Substitutions in a minibinder directed at RuvC

A phenylalanine on a helix, next to a strand open to backbone pairing, marks the site considered here on RuvC, the bacterial crossover junction endodeoxyribonuclease. All structures are computed, and the effect of each substitution is inferred from prediction rather than measured.

Target sequence: MRILGIDPGSLITGYGIVDGGGGKLVHVCDGSIATDSKKPIHERLGMIFDFLQVVLIDYIPDAVAIEDIFLAKNVKSAIMLGHARGVAILCAAKAGIPVFEYTPAKVKQSVVGYGNATKEQVQKMIKTLLKMPVVPKKDASDALAVAICHMHHYRHQTLVSRFTRYK

Starting minibinder, 81 residues: HRALLEIRIPDRRDYERAYAFLDRYLTELMGRGEVHSFMIDGNNLKPRVRVIFRDRAAAERAARATKRAFPKARVRITPLP

The two are predicted to dock like this:
């Protein structure tokens, strides 16, 4: 099972990929896509789409995991986040890859063990869980966190299915 | 008109330093209007950087600056429609 996590942003979009198999969690890659804030939104979204398409071609994930939009500080921020998020979802959909969404609290609970963890606590835990040599940058860490969250959800669903099938 | 610069850092010992340099450098060039967007894909078996420049001349300057900082770096410039 290979999962691509995406942390959408109109300026910087983070991504991270983890593999799961035999009960192991393996870091495959992490990276970021940066766009020019001085460019019109439609050009920036086009570039995000094109680079995400490259990521899908390069890594061929089985699923995409994205953090849900939780209440943004203001309407304008929510709209901008929604644009980048919509592009990421569209890119996965056109590639035939299923998309799964998780709340920020669920992601933190899954990675750190409680829903109100700080970003720094999440970053440190990502390094530990994936046995990385350095703490990944914020956007890549957020993307890896949502991918790990989906991996844990996938394993739980697989386990539950085995037990229900047994009975 | 536009140009794609692809950069590979072949020596894993250089990854952290090279990607920190490129992130800072490409962000600066983007602020000056020479770079439209870039992707840094680090910490994998085939790490690479892909940059969309406004024109080929900007891409060539950045390629030369990258090679000066990291002589082992491999660079490729491709025209974009």
């Amino acid at each position: 099972m290979r999962i691509l996590g995406i942390d959408p942003g109109s300026l910087i979009t983070g991504y991270g990929i983890v593999d799961g198999g035999g009960g192991k969690l393996v870091h495959v890659c992490d990276g970021s896509i940066a766009t020019d804030s001085k460019k019109p939104i439609h050009e920036r979204l086009g570039m995000i789409f094109d680079f995400l398409q490259v990521v899908l071609i390069d890594y061929i994930p089985d699923a995409v995991a994205i953090e849900d939009i939780f209440l943004a500080k203001n309407v304008k921020s929510a709209i901008m986040l929604g644009h980048a998020r919509g592009v990421a979802i569209l890119c996965a959909a056109k590639a035939g890859i299923p998309v799964f969404e998780y709340t920020p609290a669920k992601v933190k609970q899954s990675v750190v063990g409680y829903g109100n963890a700080t970003k720094e606590q999440v970053q440190k835990m990502i390094k530990t869980l994936l046995k990385m040599p350095v703490v990944p940058k914020k956007d890549a860490s957020d993307a890896l966190a949502v991918a790990i969250c989906h991996m844990h959800h996938y394993r739980h669903q697989t386990l539950v299915s085995r037990f229900t099938r047994y009975k | 008109h536009r140009a794609l610069l692809e950069i590979r850092i072949p020596d894993r010992r250089d990854y952290e330093r090279a990607y920190a340099f490129l992130d800072r450098y490409l962000t600066e060039l983007m602020g000056r209007g020479e770079v439209h967007s870039f992707m840094i894909d680090g910490n994998n078996l085939k790490p690479r950087v892909r940059v969309i420049f406004r024109d080929r001349a900007a891409a060539e300057r950045a390629a030369r600056a990258t090679k000066r900082a990291f002589p082992k770096a491999r660079v490729r410039i491709t025209p974009l429609p």

The binder's second strand pairs with the target backbone from Asp30 to Asp36. Side chains from its second and third strands meet the target helix bearing Met47 and Phe51, while its first helix reaches target Thr35 and Lys137. Each variant is made from and compared with the incumbent, the best design so far.

The substitution p.Asp41Trp replaces a second-strand aspartate that touches and hydrogen-bonds to target Tyr15 and Tyr59, near the like-charged Asp58. When it is modeled, the complex is destabilized. Tryptophan rests against Tyr15 and bonds only to Tyr59, and binder Arg48 loses its salt bridge to Asp58. New contacts from the first helix to target Val134 and Lys137 apparently do not compensate.

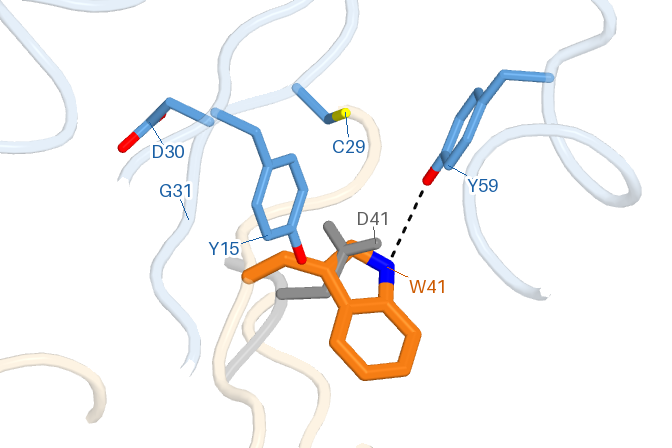
The p.Asp41Trp site, with the old side chain gray, the new one orange and target residues, including Tyr15 and Tyr59, blue. Throughout, dashed lines are the polar contacts of just the one model drawn; only those that persist from model to model count as bonds in the text.

In the first helix, p.Met30Ser shortens a side chain lying across target Ala34, Thr35 and Asp36. So engineered, the binder is predicted to be a far looser partner. Serine only grazes Thr35 and the binder shifts, suggesting that methionine's reach helps to seat it.

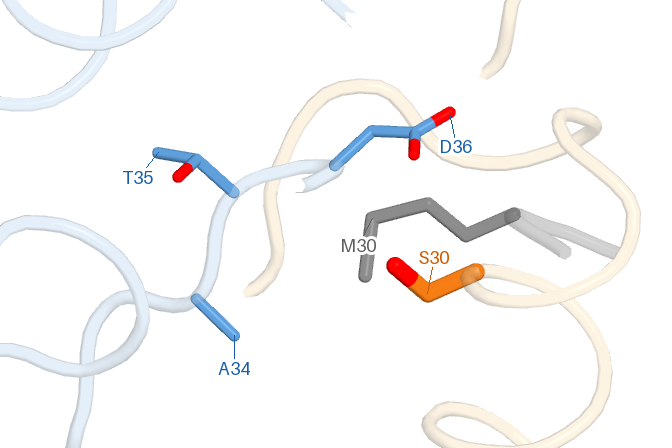
Binder p.Met30Ser with target Ala34, Thr35 and Asp36.

Variant p.Ile40Glu alters a second-strand residue whose backbone pairs with target Ser32. Under this substitution, predicted binding is far worse. The binder can no longer be placed reliably, so contacts offer no explanation; a charge here may disturb the strand or its packing within the binder.

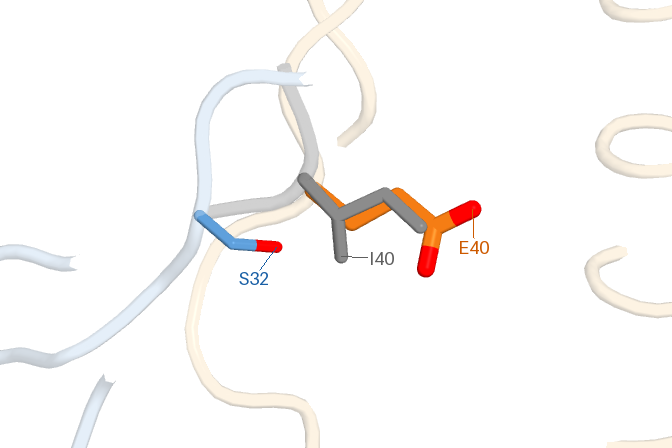
Binder p.Ile40Glu with target Ser32.

On the same strand, p.Phe38Val replaces a residue that both pairs with and lies against target Ala34. Introduced into the binder, it gives a severely compromised predicted affinity. No dependable arrangement of the complex emerges. The large ring may support both the contact and the binder's own fold.

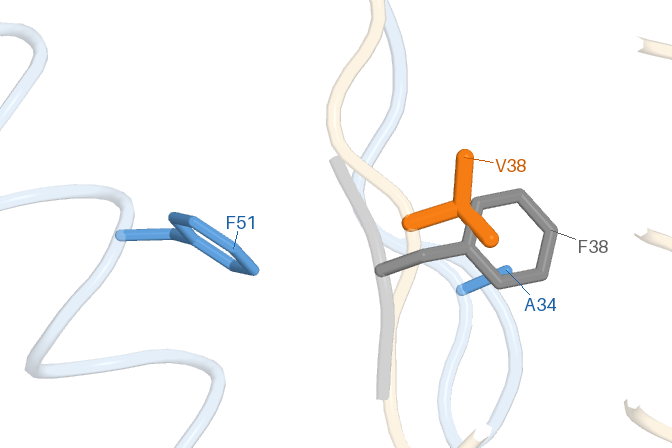
Binder p.Phe38Val with target Ala34 and Phe51.

In the third strand, p.Arg50Leu replaces an arginine that touches target Phe51 and Val54 and forms a salt bridge with Asp58. Assessed against the target, the variant shows a large computed gain in affinity and becomes the incumbent. Leucine keeps only the Phe51 contact. A compact hydrocarbon probably suits that aromatic surface better than a long, charged side chain, even at the cost of a salt bridge.

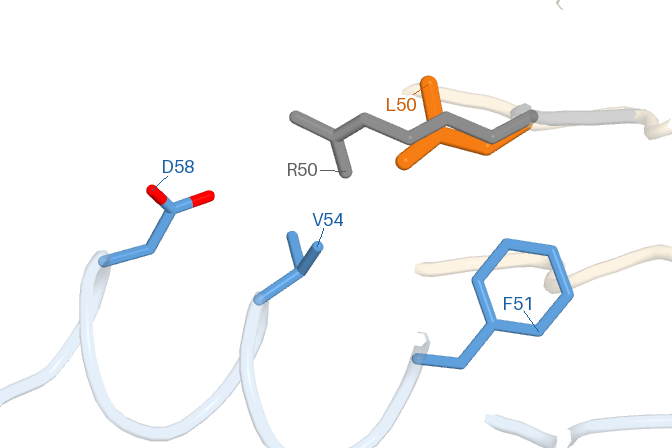
Binder p.Arg50Leu with target Phe51, Val54 and Asp58.

The substitution p.Gly42Pro changes a second-strand glycine paired with the backbone of target Asp30. It is predicted to be strongly detrimental to binding. Proline merely brushes Asp30 and Gly31, binder Asn44 loses its hydrogen bonds to target His27, and binder Asp41 no longer lies against Tyr59. Lacking an amide hydrogen, proline probably interrupts the strand pairing.

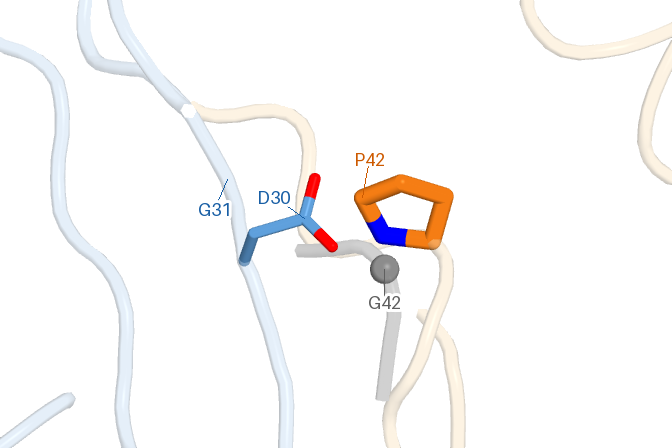
Binder p.Gly42Pro with target Asp30 and Gly31.

Variant p.Ser37Ala removes the hydroxyl from a second-strand serine that touches target Thr35 and Met47 and hydrogen-bonds to the Ala34 backbone. When it is modeled, the complex is stabilized, and the substitution joins p.Arg50Leu in the incumbent. Alanine retains the Thr35 and Met47 contacts without the hydrogen bond. Burying a hydroxyl in these largely nonpolar surroundings may cost more than that bond returns.

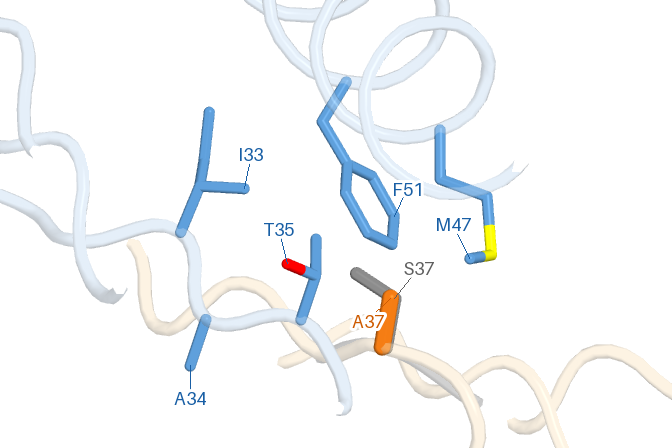
Binder p.Ser37Ala with target Ala34, Thr35 and Met47.

With p.Ile40Leu, the residue paired with target Ser32 becomes its isomer. The target is expected to find this binder an essentially unchanged partner, and the incumbent stands. The backbone bond persists. Taken with the glutamate result, this suggests that hydrophobic character matters more here than exact branching.

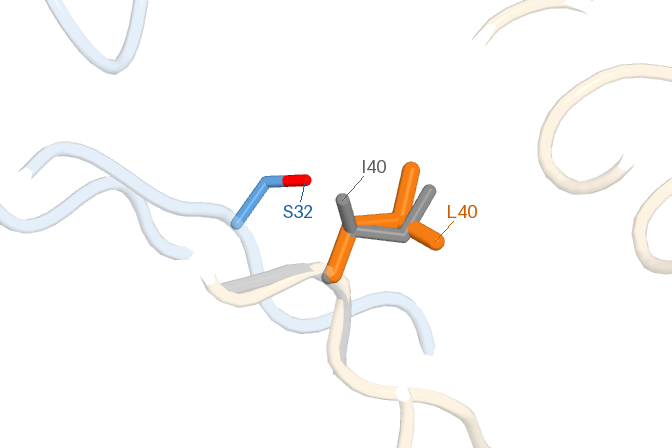
Binder p.Ile40Leu with target Ser32.

The substitution p.Asp41Leu removes the carboxylate that bonds to target Tyr15 and Tyr59. Under it, modeled binding is worse. Leucine touches both rings but bonds only through its backbone, to Tyr15, while binder Asn43 and Asn44 lose hydrogen bonds to target Tyr59 and His27, respectively. As with tryptophan, disturbing this polar network seems to outweigh any relief of repulsion from target Asp58.

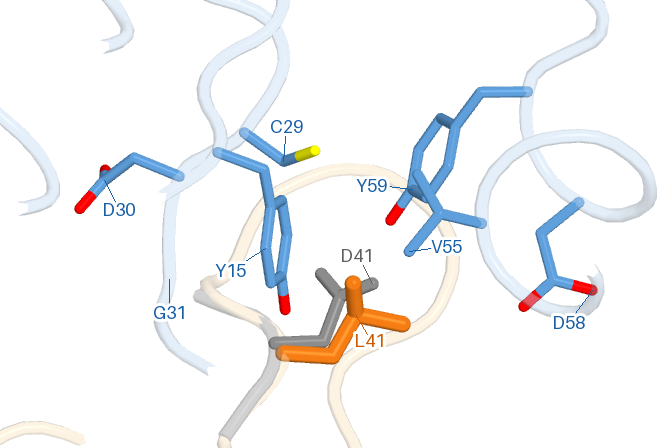
Binder p.Asp41Leu with target Tyr15, Asp58 and Tyr59.

In a binder loop, p.Asn44Tyr replaces a residue hydrogen-bonded to target His27 and the Val28 backbone. Once it is introduced, predicted affinity is about conserved, and the incumbent keeps asparagine. Tyrosine makes only glancing contact with Val28, so the lost bonds may contribute little overall.

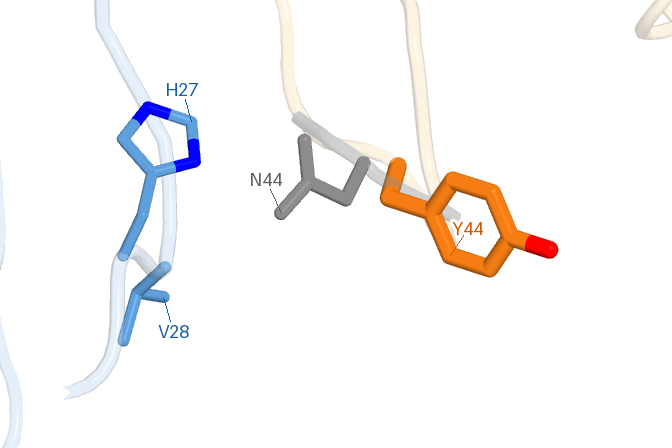
Binder p.Asn44Tyr with target His27 and Val28.

Variant p.Asp23Asn neutralizes a first-helix residue that forms a salt bridge with target Lys137. Evaluated against the target, it shows no appreciable change in computed affinity and is not retained. Asparagine finds no consistent partner, suggesting that the bridge is dispensable, as solvent-exposed ion pairs often are.

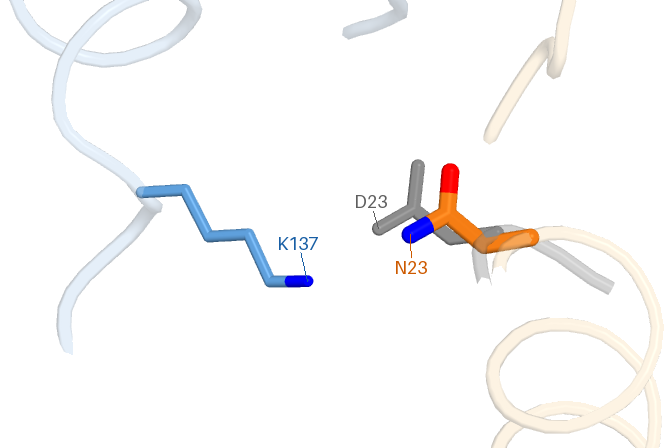
Binder p.Asp23Asn with target Lys137.

The substitution p.Gly42Ala adds a methyl group where the binder backbone pairs with target Asp30. Applied to the incumbent, it is predicted to be roughly neutral for binding, and glycine stays. The pairing survives, although binder Asn44 loses a bond to target His27. The contrast with proline points to a need for the backbone bond rather than for glycine itself.

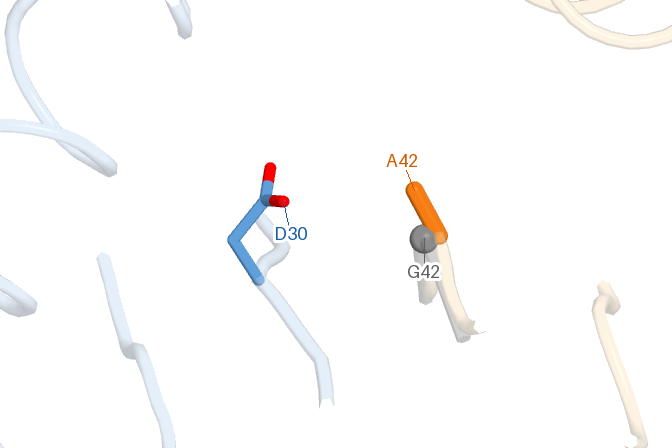
Binder p.Gly42Ala with target Asp30.

With p.Asp23His, an imidazole replaces the carboxylate bridging to target Lys137. When this is modeled, the stability of the complex is largely unaffected, and the incumbent remains. Histidine scarcely reaches the lysine, again implying that the ion pair adds little.

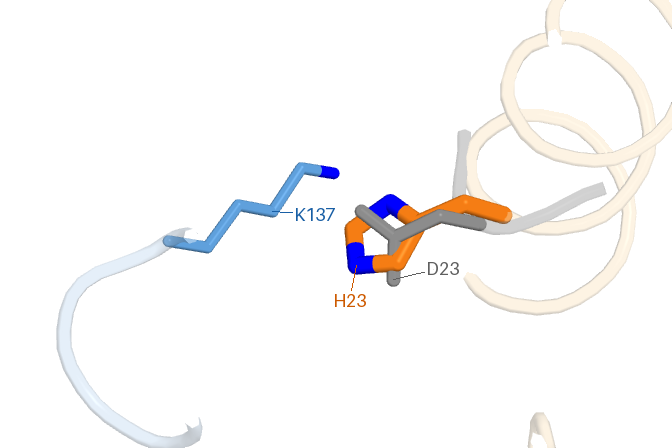
Binder p.Asp23His with target Lys137.

Variant p.Ala37Phe puts an aromatic ring where alanine meets target Thr35 and Met47. If built, it is expected to be a much looser partner. Phenylalanine additionally reaches target Lys39, Glu43, Arg44 and Phe51, but binder His36 loses contact with Met47, and binder Ile52 with Phe51. The ring probably wedges apart surfaces that otherwise fit closely.

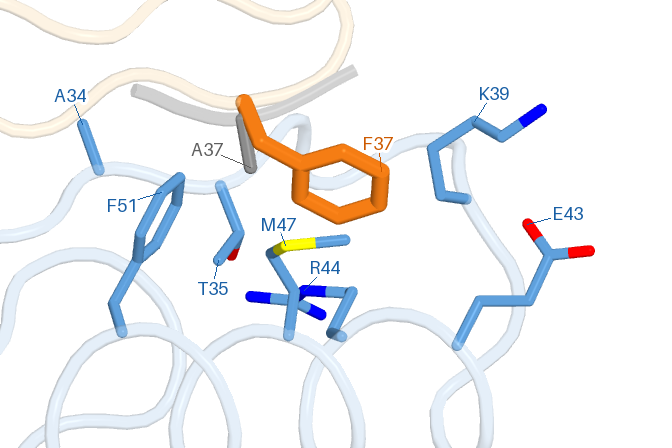
Binder p.Ala37Phe with target Thr35, Lys39, Glu43, Arg44, Met47 and Phe51.

The substitution p.Asp23Glu lengthens the acidic side chain paired with target Lys137. Under it, predicted binding is about the same, and aspartate is kept. Glutamate preserves the salt bridge, which appears to matter little with either side chain.

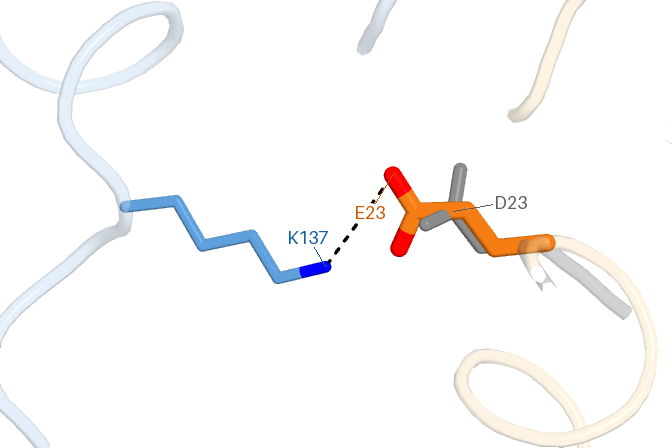
Binder p.Asp23Glu with target Lys137.

With p.Ala37Leu, a branched aliphatic group replaces the methyl against target Thr35 and Met47. Introduced into the incumbent, it leaves computed affinity greatly compromised. Leucine adds contacts with target Ile33 and Phe51, while binder Asp41 ceases to rest against target Tyr59. As with phenylalanine, the likely cause is excess bulk in a tight space.

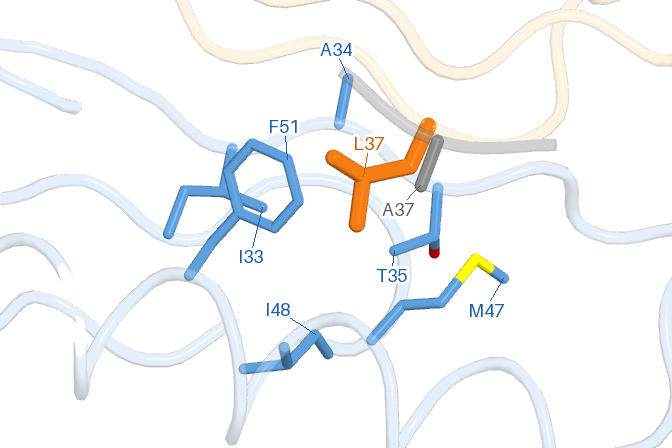
Binder p.Ala37Leu with target Ile33, Thr35, Met47 and Phe51.

The best design overall carries p.Ser37Ala and p.Arg50Leu. It ranks far above the start, and its interface is predicted with confidence.

Final sequence: HRALLEIRIPDRRDYERAYAFLDRYLTELMGRGEVHAFMIDGNNLKPRVLVIFRDRAAAERAARATKRAFPKARVRITPLP

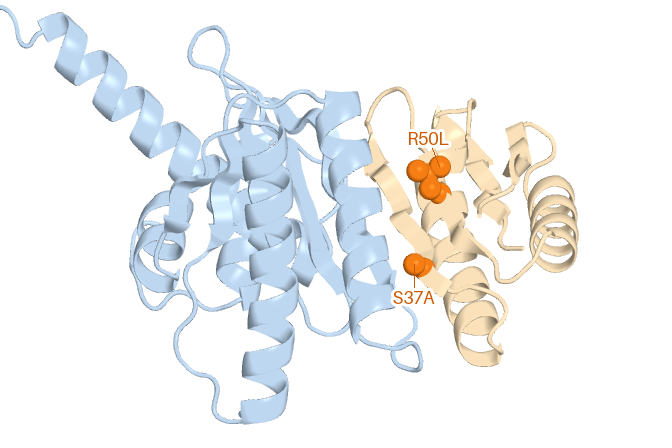
The final complex, with the target pale blue, the binder pale orange and the substituted side chains, Ala37 and Leu50, as orange spheres.

The predictions favor a binder whose strand pairs with the target backbone through positions 36, 38, 40 and 42, with close nonpolar packing against target Met47 and Phe51. Among the binder residues tried, they prefer leucine to arginine at 50, a side chain as small and nonpolar as alanine at 37, and aspartate at 41 to bond with the two target tyrosines. They also favor keeping the long methionine at 30, the aromatic ring at 38, isoleucine or leucine at 40, and glycine or alanine at 42. Binder positions 23 and 44 tolerate the substitutions tested. The changes to avoid are bulk at 37, large hydrophobic residues at 41, shortened side chains at 30 or 38, a negative charge at 40, and proline at 42.